Side-chain substitutions in a minibinder against a Marinovum response regulatory domain-containing protein

The target is a response regulatory domain-containing protein from Marinovum.

Target sequence: MKDSVEPSGLAHQDAAPVILVLERDPLIAEDIIGSLGAVCDCRVVHASQLEEFLAKLVEEAHVLAAFLEMRLSKVVESGLDQTLAQKGAGIVLTVGEDDQKQAQEKGWGMLVRPFSDQMIGEALRSVVRPEAGQVSIP

Starting minibinder: SPLDAGFTEGQKVVMHAELMRQYGELYAEVEAFLAKITDPAVRAHLEKLLAFLRVRIQELKDGGSLVRAEAKVKATRAYFDKTVRANTQ

Folding the sequences together gives this model.
Amino acid sequence: MKDSVEPSGLAHQDAAPVILVLERDPLIAEDIIGSLGAVCDCRVVHASQLEEFLAKLVEEAHVLAAFLEMRLSKVVESGLDQTLAQKGAGIVLTVGEDDQKQAQEKGWGMLVRPFSDQMIGEALRSVVRPEAGQVSIP
Amino acid sequence: SPLDAGFTEGQKVVMHAELMRQYGELYAEVEAFLAKITDPAVRAHLEKLLAFLRVRIQELKDGGSLVRAEAKVKATRAYFDKTVRANTQ
Repeated sequence: MKDSVEPSGLAHQDAAPVILVLERDPLIAEDIIGSLGAVCDCRVVHASQLEEFLAKLVEEAHVLAAFLEMRLSKVVESGLDQTLAQKGAGIVLTVGEDDQKQAQEKGWGMLVRPFSDQMIGEALRSVVRPEAGQVSIP
Repeated sequence: SPLDAGFTEGQKVVMHAELMRQYGELYAEVEAFLAKITDPAVRAHLEKLLAFLRVRIQELKDGGSLVRAEAKVKATRAYFDKTVRANTQ
């Protein structure tokens, strides 16, 4: 019985992919946002603080990638990595270059400041490639 | 760059020269402002801004997108005028 047919309630699914950016410095944020716009037809959502980021993240069902001004250990301790994985997001860290090996082992990207447009585009592509697997469902 | 596809080659030459001029002017203004600042934290912030400008100028010299360069010079000028100068007054 398909009595719950709600075709009129189904929104269009073709909205641009969502990328979230957590970055305190507005100049760095604008650089990341602008570079992403140059390489991807995407909707970029920026937050300058973690609390704001989390509030905006809750509103998104699917996320292509998140650029995070957070140390790897803080991402894991907060559970943000699990939340982003559940939304399908690749992760790029923009601080903590000493975490590079651990980030690579998790399939995360790493950017070292100052960024060029090319570096940002390469980081995005490195975390959204088709064979980048989903984290196993718990 | 695909972003520049709507410009003629003559338009690109003129735009490139104008953007190089605008970057140079902004860089000089930031340098002049830095020369007036003694607060070490503010000085460090201005040195970071100069470092970002150097990367942007080099991207333009290396054939980076003119549309991107225009956006960057406008954003950096707005940031300098409205955020940096306002917060150090």

Structures and outcomes here are computed rather than measured, so read every effect on binding as a prediction.

1. R68L weakens the modelled interaction relative to the starting design, our first reference. Arg68, in binder helix 3, hydrogen-bonds to the target's Gly34 backbone and Ser35, lies against Gly34 and Ala38, and forms a salt bridge with Asp117. Leucine can supply neither the charge nor the hydrogen bonds, a likely reason for the loss, although the variant has no reliable pose to inspect.

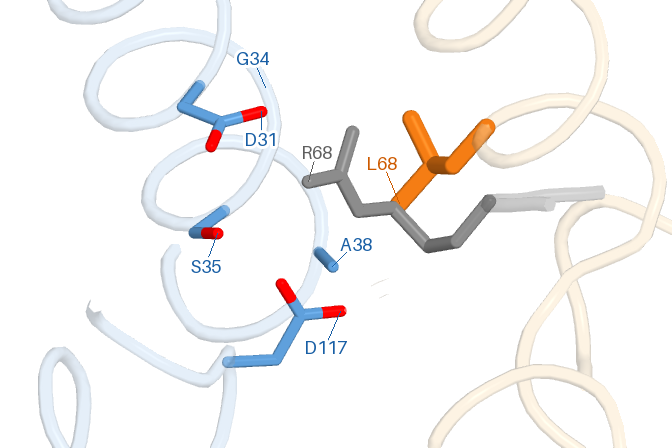
R68L near target Asp31, Gly34, Ser35, Ala38 and Asp117, with the old side chain gray, the new one orange and target residues blue. Throughout, dashed lines are the polar contacts of just the one model drawn; the text goes by what most predictions agree on, which may be fewer bonds.

2. K72R is inferior to the reference by the score. Lys72, also in binder helix 3, makes a salt bridge with target Asp117. Arginine keeps the positive charge but ends in a broader, flat group that may fit less well. That remains a guess, because the model cannot place this variant with confidence.

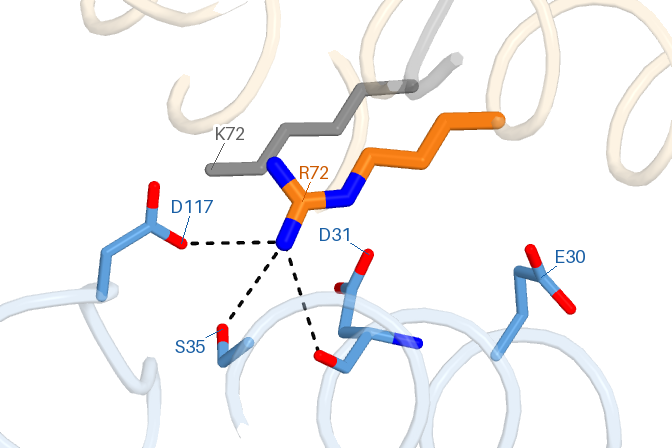
K72R with target Glu30, Asp31, Ser35 and Asp117.

3. With L3V, the modelled interaction is essentially unchanged. Leu3, in a loop at the binder's N-terminus, only grazes target Ala38, and the shorter valine has no persistent contact. So marginal a contact seems to contribute little, and the reference keeps leucine.

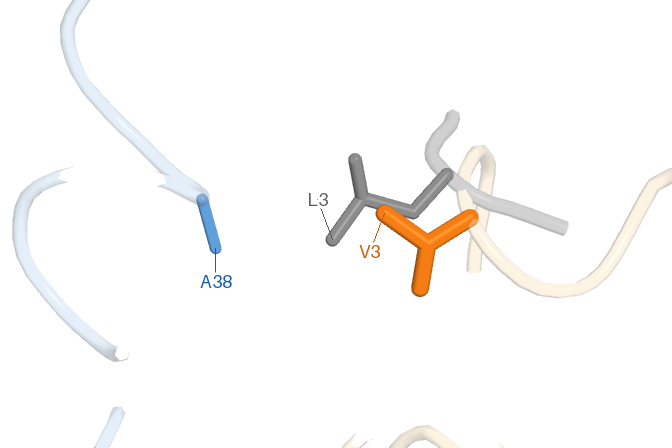
L3V beside target Ala38.

4. E59Y makes the modelled interaction weaker. Glu59, in binder helix 2, rests on target Ser116 and hydrogen-bonds to the backbone of Asp117, despite lying near that residue's negative charge. A bulky ring may be unable to reproduce this arrangement, but the tyrosine variant gives no dependable pose in which to check.

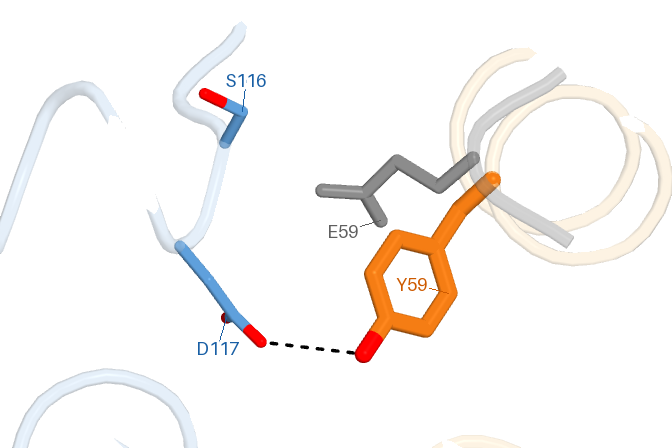
E59Y with target Ser116 and Asp117.

5. F52Y strengthens the modelled interaction greatly and becomes the reference. Phe52, in binder helix 2, packs against target Ile28 and Pro114. Tyrosine instead lies against Leu27 and Asp31 and forms a hydrogen bond to Asp31. Its hydroxyl plausibly suits a surface where nonpolar and charged groups meet, since it adds a polar partner while preserving the ring.

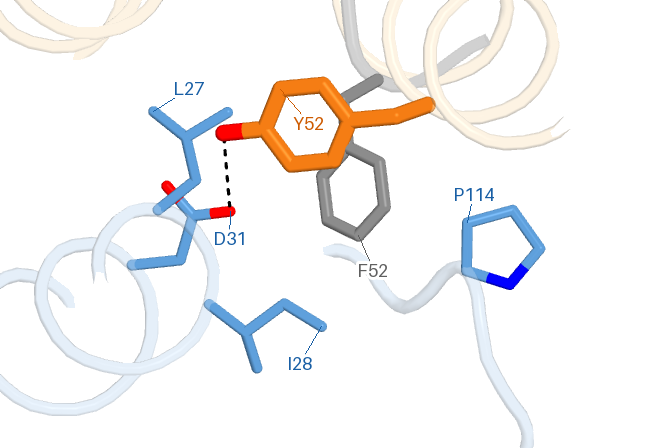
F52Y among target Leu27, Ile28, Asp31 and Pro114.

6. K48M is superior by the score and is carried forward with F52Y. Lys48, in binder helix 2, has no lasting target contact, whereas methionine packs against target Arg113. An uncharged, flexible chain is probably a better neighbour for arginine than another positive charge.

Nearby contacts shift too: binder Ala51 meets target Pro114, and binder Tyr52 moves onto target Arg113 and Pro114, leaving Leu27 and Asp31. The design thus improves while losing the tyrosine's hydrogen bond to Asp31, so that bond appears dispensable.

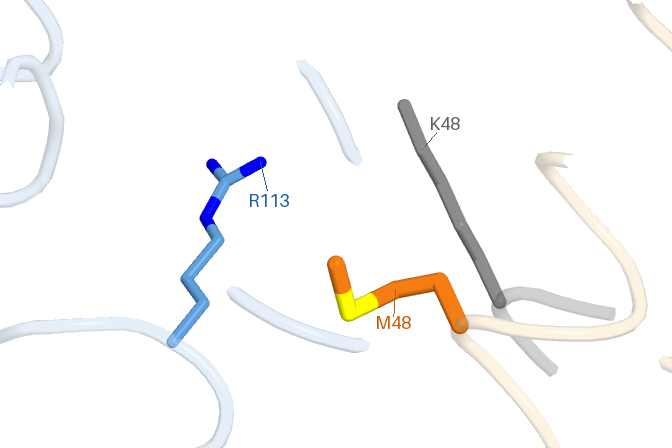
K48M beside target Arg113.

7. Under R68A, the modelled interaction becomes much weaker. In the current reference, binder Arg68 forms salt bridges with target Asp31 and Asp117, hydrogen-bonds to the Asp31 backbone and Ser35, and rests on Gly34. Alanine merely brushes Ala38, and binder Lys72 also loses a salt bridge to target Asp31. New packing of binder Leu3 on target Ala38, and of binder Met48 on target Ile28, does not compensate, which suggests that the polar network matters more.

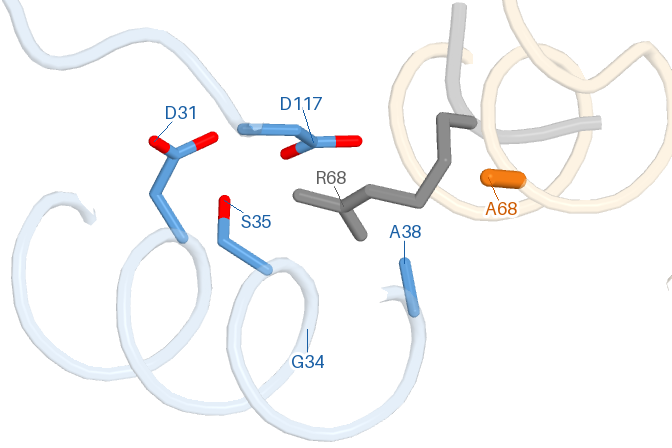
R68A with target Asp31, Gly34, Ser35, Ala38 and Asp117.

8. R56W gives a much stronger modelled interaction, and the reference becomes K48M/F52Y/R56W. Arg56, in binder helix 2, forms a salt bridge with target Asp31. Tryptophan packs against that aspartate instead and hydrogen-bonds to the backbone of target Phe115. Binder Tyr52 gains contact with Phe115, and binder Glu59 with target Asp117.

The gain comes even though binder Arg68 loses its hydrogen bond to target Ser35 and binder Lys72 its salt bridge to Asp31. A broad ring carrying its own hydrogen-bond donor seems to fill this site better than a flexible cation.

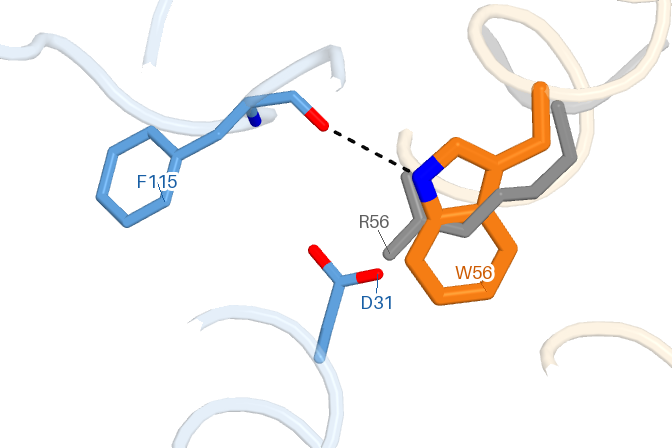
R56W with target Asp31 and Phe115.

9. E59K is far inferior by the score. Binder Glu59 lies close to target Asp117, so charge alone would argue for lysine. However, glutamate also packs on Ser116 and Asp117 and can accept a hydrogen bond from the Asp117 backbone, which a lysine side chain cannot do. Losing that bond may outweigh any relief from repulsion, though no trustworthy pose emerges to confirm it.

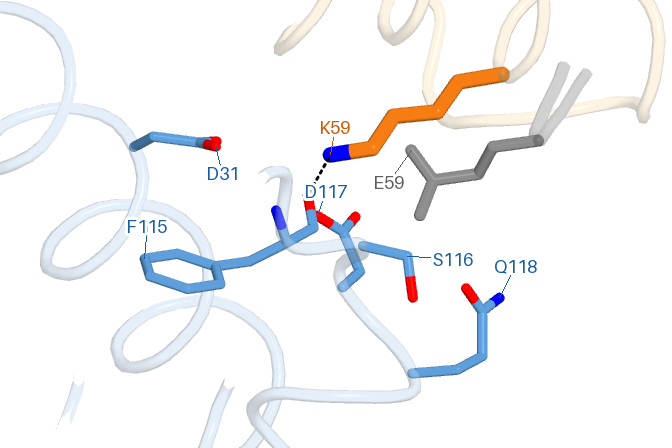
E59K near target Asp31, Phe115, Ser116, Asp117 and Gln118.

10. A75K leaves the modelled interaction about where it was. Ala75, in binder helix 3, makes only glancing contact with target Leu27 and Glu30. Lysine forms a salt bridge with Glu30, and binder Arg68 regains its hydrogen bond to target Ser35. A salt bridge at the edge of an interface may barely repay the cost of displacing water and ordering a long side chain. Alanine stays.

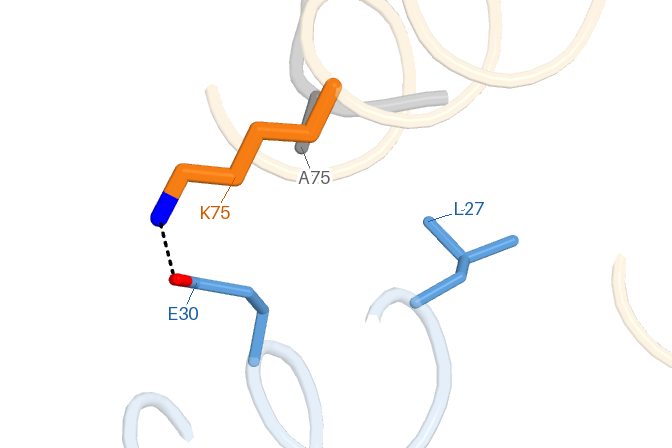
A75K with target Leu27 and Glu30.

11. W56K sharply weakens the modelled interaction. Lysine restores a salt bridge with target Asp31 but gives up the tryptophan's packing there and its hydrogen bond to the Phe115 backbone. The contacts of binder Tyr52 with target Phe115, and of binder Glu59 with target Asp117, also disappear, while binder Arg68 bonds to target Ser35 again. This nearly reverses variant 8 and supports the inference that position 56 benefits more from the indole ring than from a positive charge.

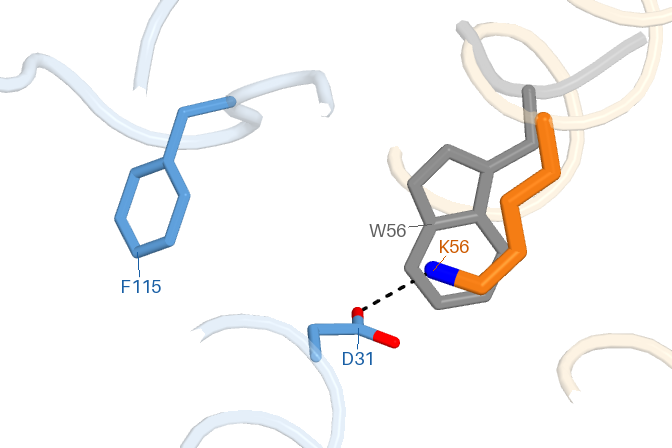
W56K with target Asp31 and Phe115.

12. By the score, A51Q is level with the reference and is not adopted. In binder helix 2, alanine and glutamine both pack on target Pro114, and the added amide finds no hydrogen-bond partner on the target. Binder Arg68 picks up its bond to target Ser35, without evident benefit. A small side chain appears sufficient at position 51.

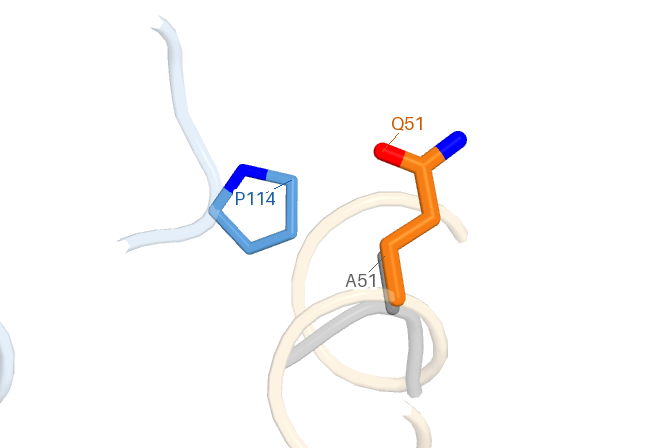
A51Q beside target Pro114.

13. The modelled interaction is much weaker with Y52V. Binder Tyr52 now spans target Ile28, Arg113, Pro114 and Phe115, whereas valine scarcely reaches Pro114. The likely cause is lost packing, which the return of the bond between binder Arg68 and target Ser35 does not offset.

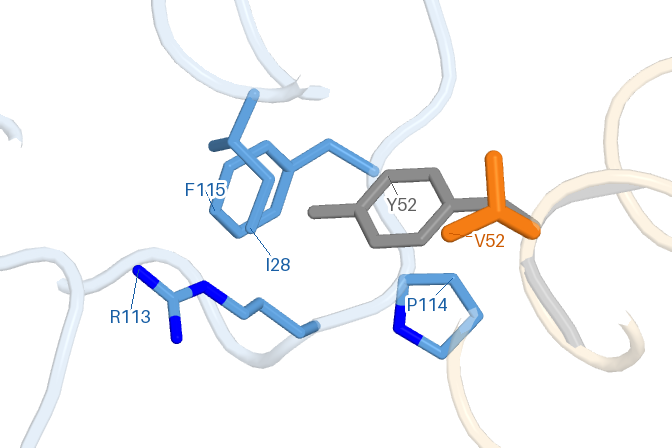
Y52V with target Ile28, Arg113, Pro114 and Phe115.

14. Y52I is also far inferior by the score. Isoleucine packs on target Pro114 but misses Ile28, Arg113 and Phe115, and binder Arg68 again bonds to target Ser35. Hydrophobicity alone is evidently insufficient. Taken with the valine result and the gain over phenylalanine, this suggests that the site favors the reach of a flat ring with a polar tip.

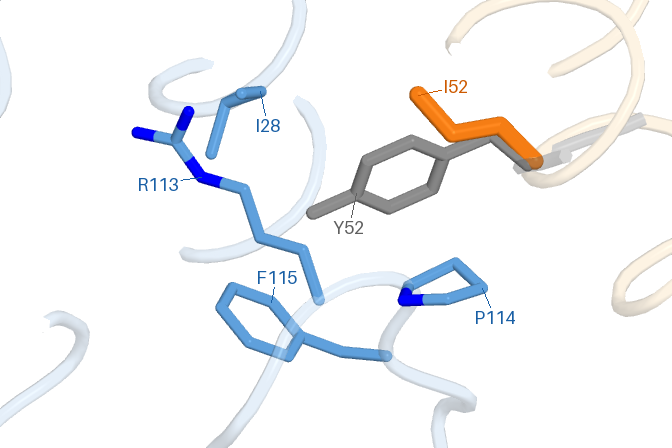
Y52I with target Ile28, Arg113, Pro114 and Phe115.

15. R68G causes a large drop in the strength of the modelled interaction. Binder Arg68 bridges target Asp31 and Asp117, hydrogen-bonds to the Asp31 backbone, and packs on Gly34, Ser35, Ala38 and Asp117. Glycine removes the entire side chain and may also loosen helix 3. Its pose is too uncertain to separate these effects.

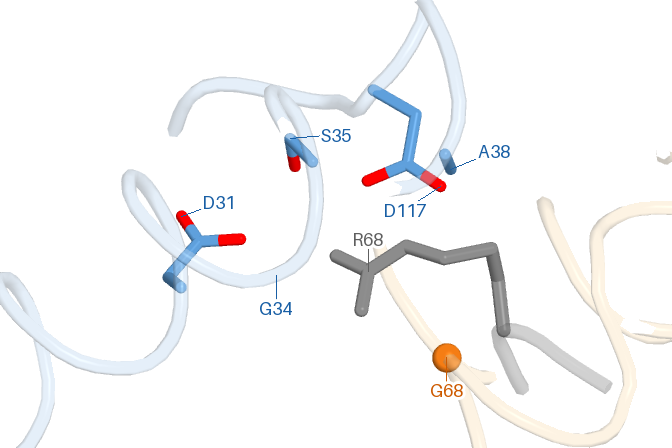
R68G with target Asp31, Gly34, Ser35, Ala38 and Asp117.

16. H45D makes the modelled interaction stronger and joins the reference. His45, in binder helix 2, lightly touches target Asp25, while the aspartate that replaces it has no consistent target contact. The contacts do not explain this gain.

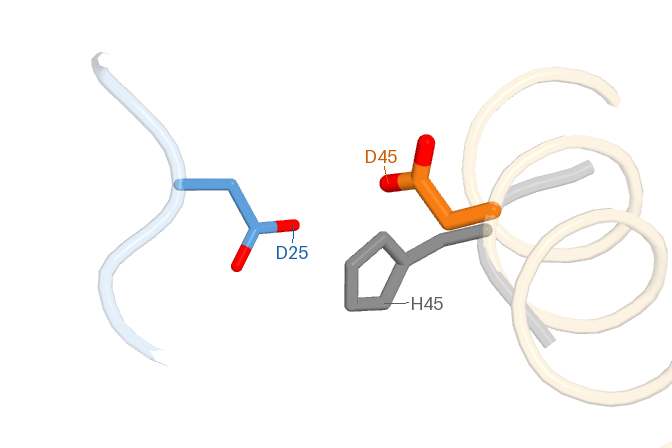
H45D near target Asp25.

17. R68T falls far below the reference by the score. Threonine can form hydrogen bonds, but it is short and neutral, and unlikely to link target Asp31 and Asp117 as binder Arg68 does. The model finds no convincing pose. Leucine, alanine, glycine and threonine all lose ground here, pointing to a need for arginine's combination of length, charge and hydrogen-bond donors.

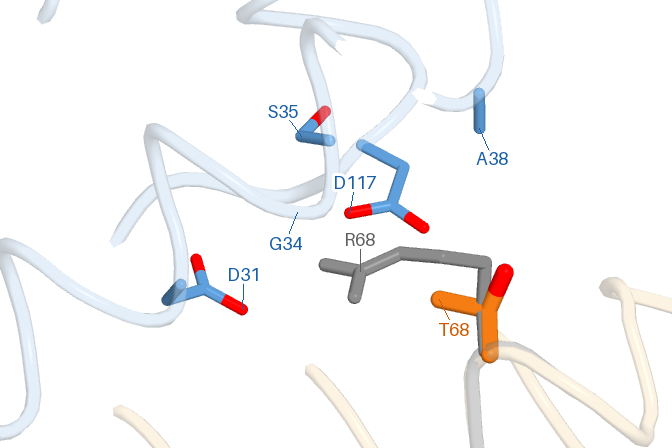
R68T laid onto the earlier design's pose, with target Asp31, Gly34, Ser35, Ala38 and Asp117.

18. With E59M, the modelled interaction gets weaker. Methionine preserves the packing on target Ser116 and Asp117 and removes the repulsion between like charges, but loses the hydrogen bond to the Asp117 backbone. Binder Arg68 also ceases to pack on target Ser35. Together with the tyrosine and lysine variants, this suggests that glutamate's backbone bond is worth its electrostatic cost.

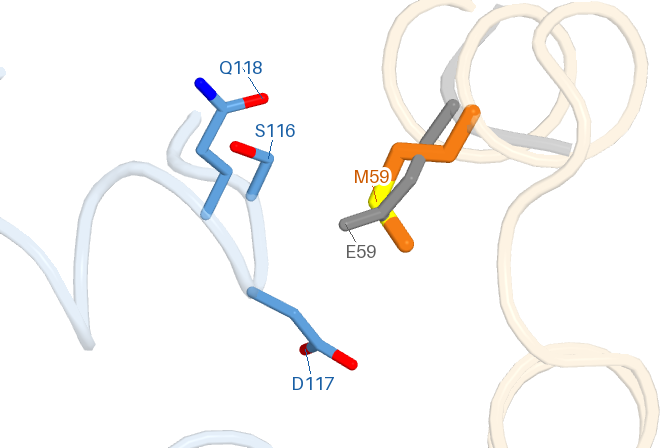
E59M with target Ser116, Asp117 and Gln118.

19. V55A is inferior by the score, so valine is retained. Val55, in binder helix 2, packs on target Pro114 and Ser116, while alanine reaches only Pro114. Binder Arg68 exchanges its packing on target Ser35 for a hydrogen bond. Valine's two extra methyl groups probably help fill the space against this target loop.

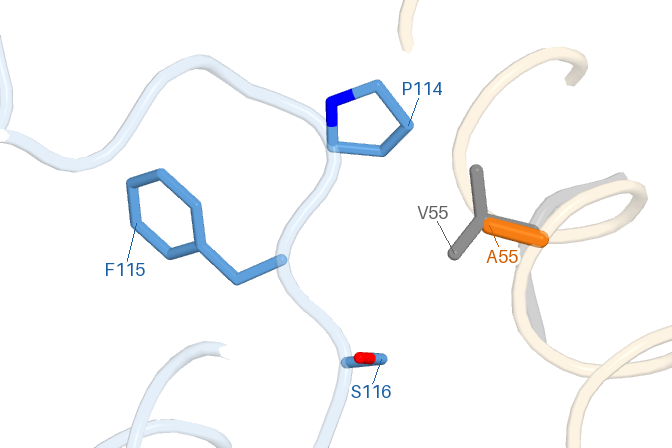
V55A with target Pro114, Phe115 and Ser116.

The best design overall is H45D/K48M/F52Y/R56W. Its modelled interaction is much stronger than that of the starting design, and its interface is predicted with confidence.

Final sequence: SPLDAGFTEGQKVVMHAELMRQYGELYAEVEAFLAKITDPAVRADLEMLLAYLRVWIQELKDGGSLVRAEAKVKATRAYFDKTVRANTQ

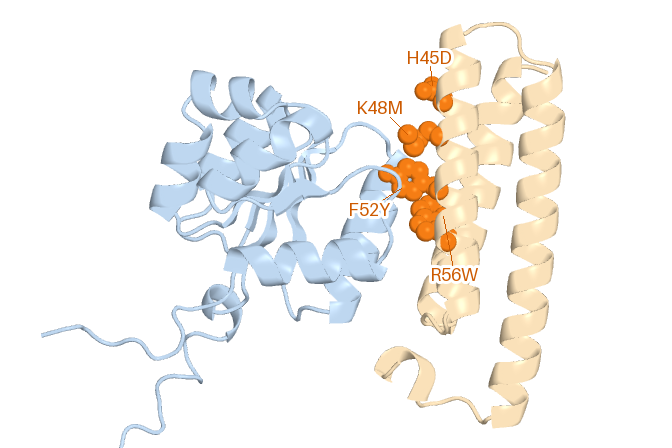
The final complex, with the target pale blue, the binder pale orange and side chains that differ from the start as orange spheres.

Against this target, the predictions favor close packing of binder helix 2 along the target loop from Arg113 to Ser116. On the binder, that means uncharged methionine at 48, tyrosine at 52, valine's bulk at 55 and tryptophan at 56, with alanine sufficient at 51. Binder Trp56 and Glu59 add hydrogen bonds to the target backbone at Phe115 and Asp117, respectively. Aspartate is favored at binder position 45, for reasons that remain unclear.

From binder helix 3, the predictions favor Arg68 to link target Asp31 and Asp117, and lysine over arginine at 72 to pair with Asp117. Binder Thr76 and Tyr79 cover target Leu27, though neither is varied, and the substitutions at 3 and 75 make little difference.

The changes to avoid are short or neutral residues at 68, branched aliphatic residues at 52, a smaller side chain at 55, and tyrosine, lysine or methionine at 59. Above all, a nearby target aspartate is not sufficient reason to add a positive charge: lysine at either 56 or 59 is predicted to bind much more weakly than the residue that packs there and bonds to the target backbone.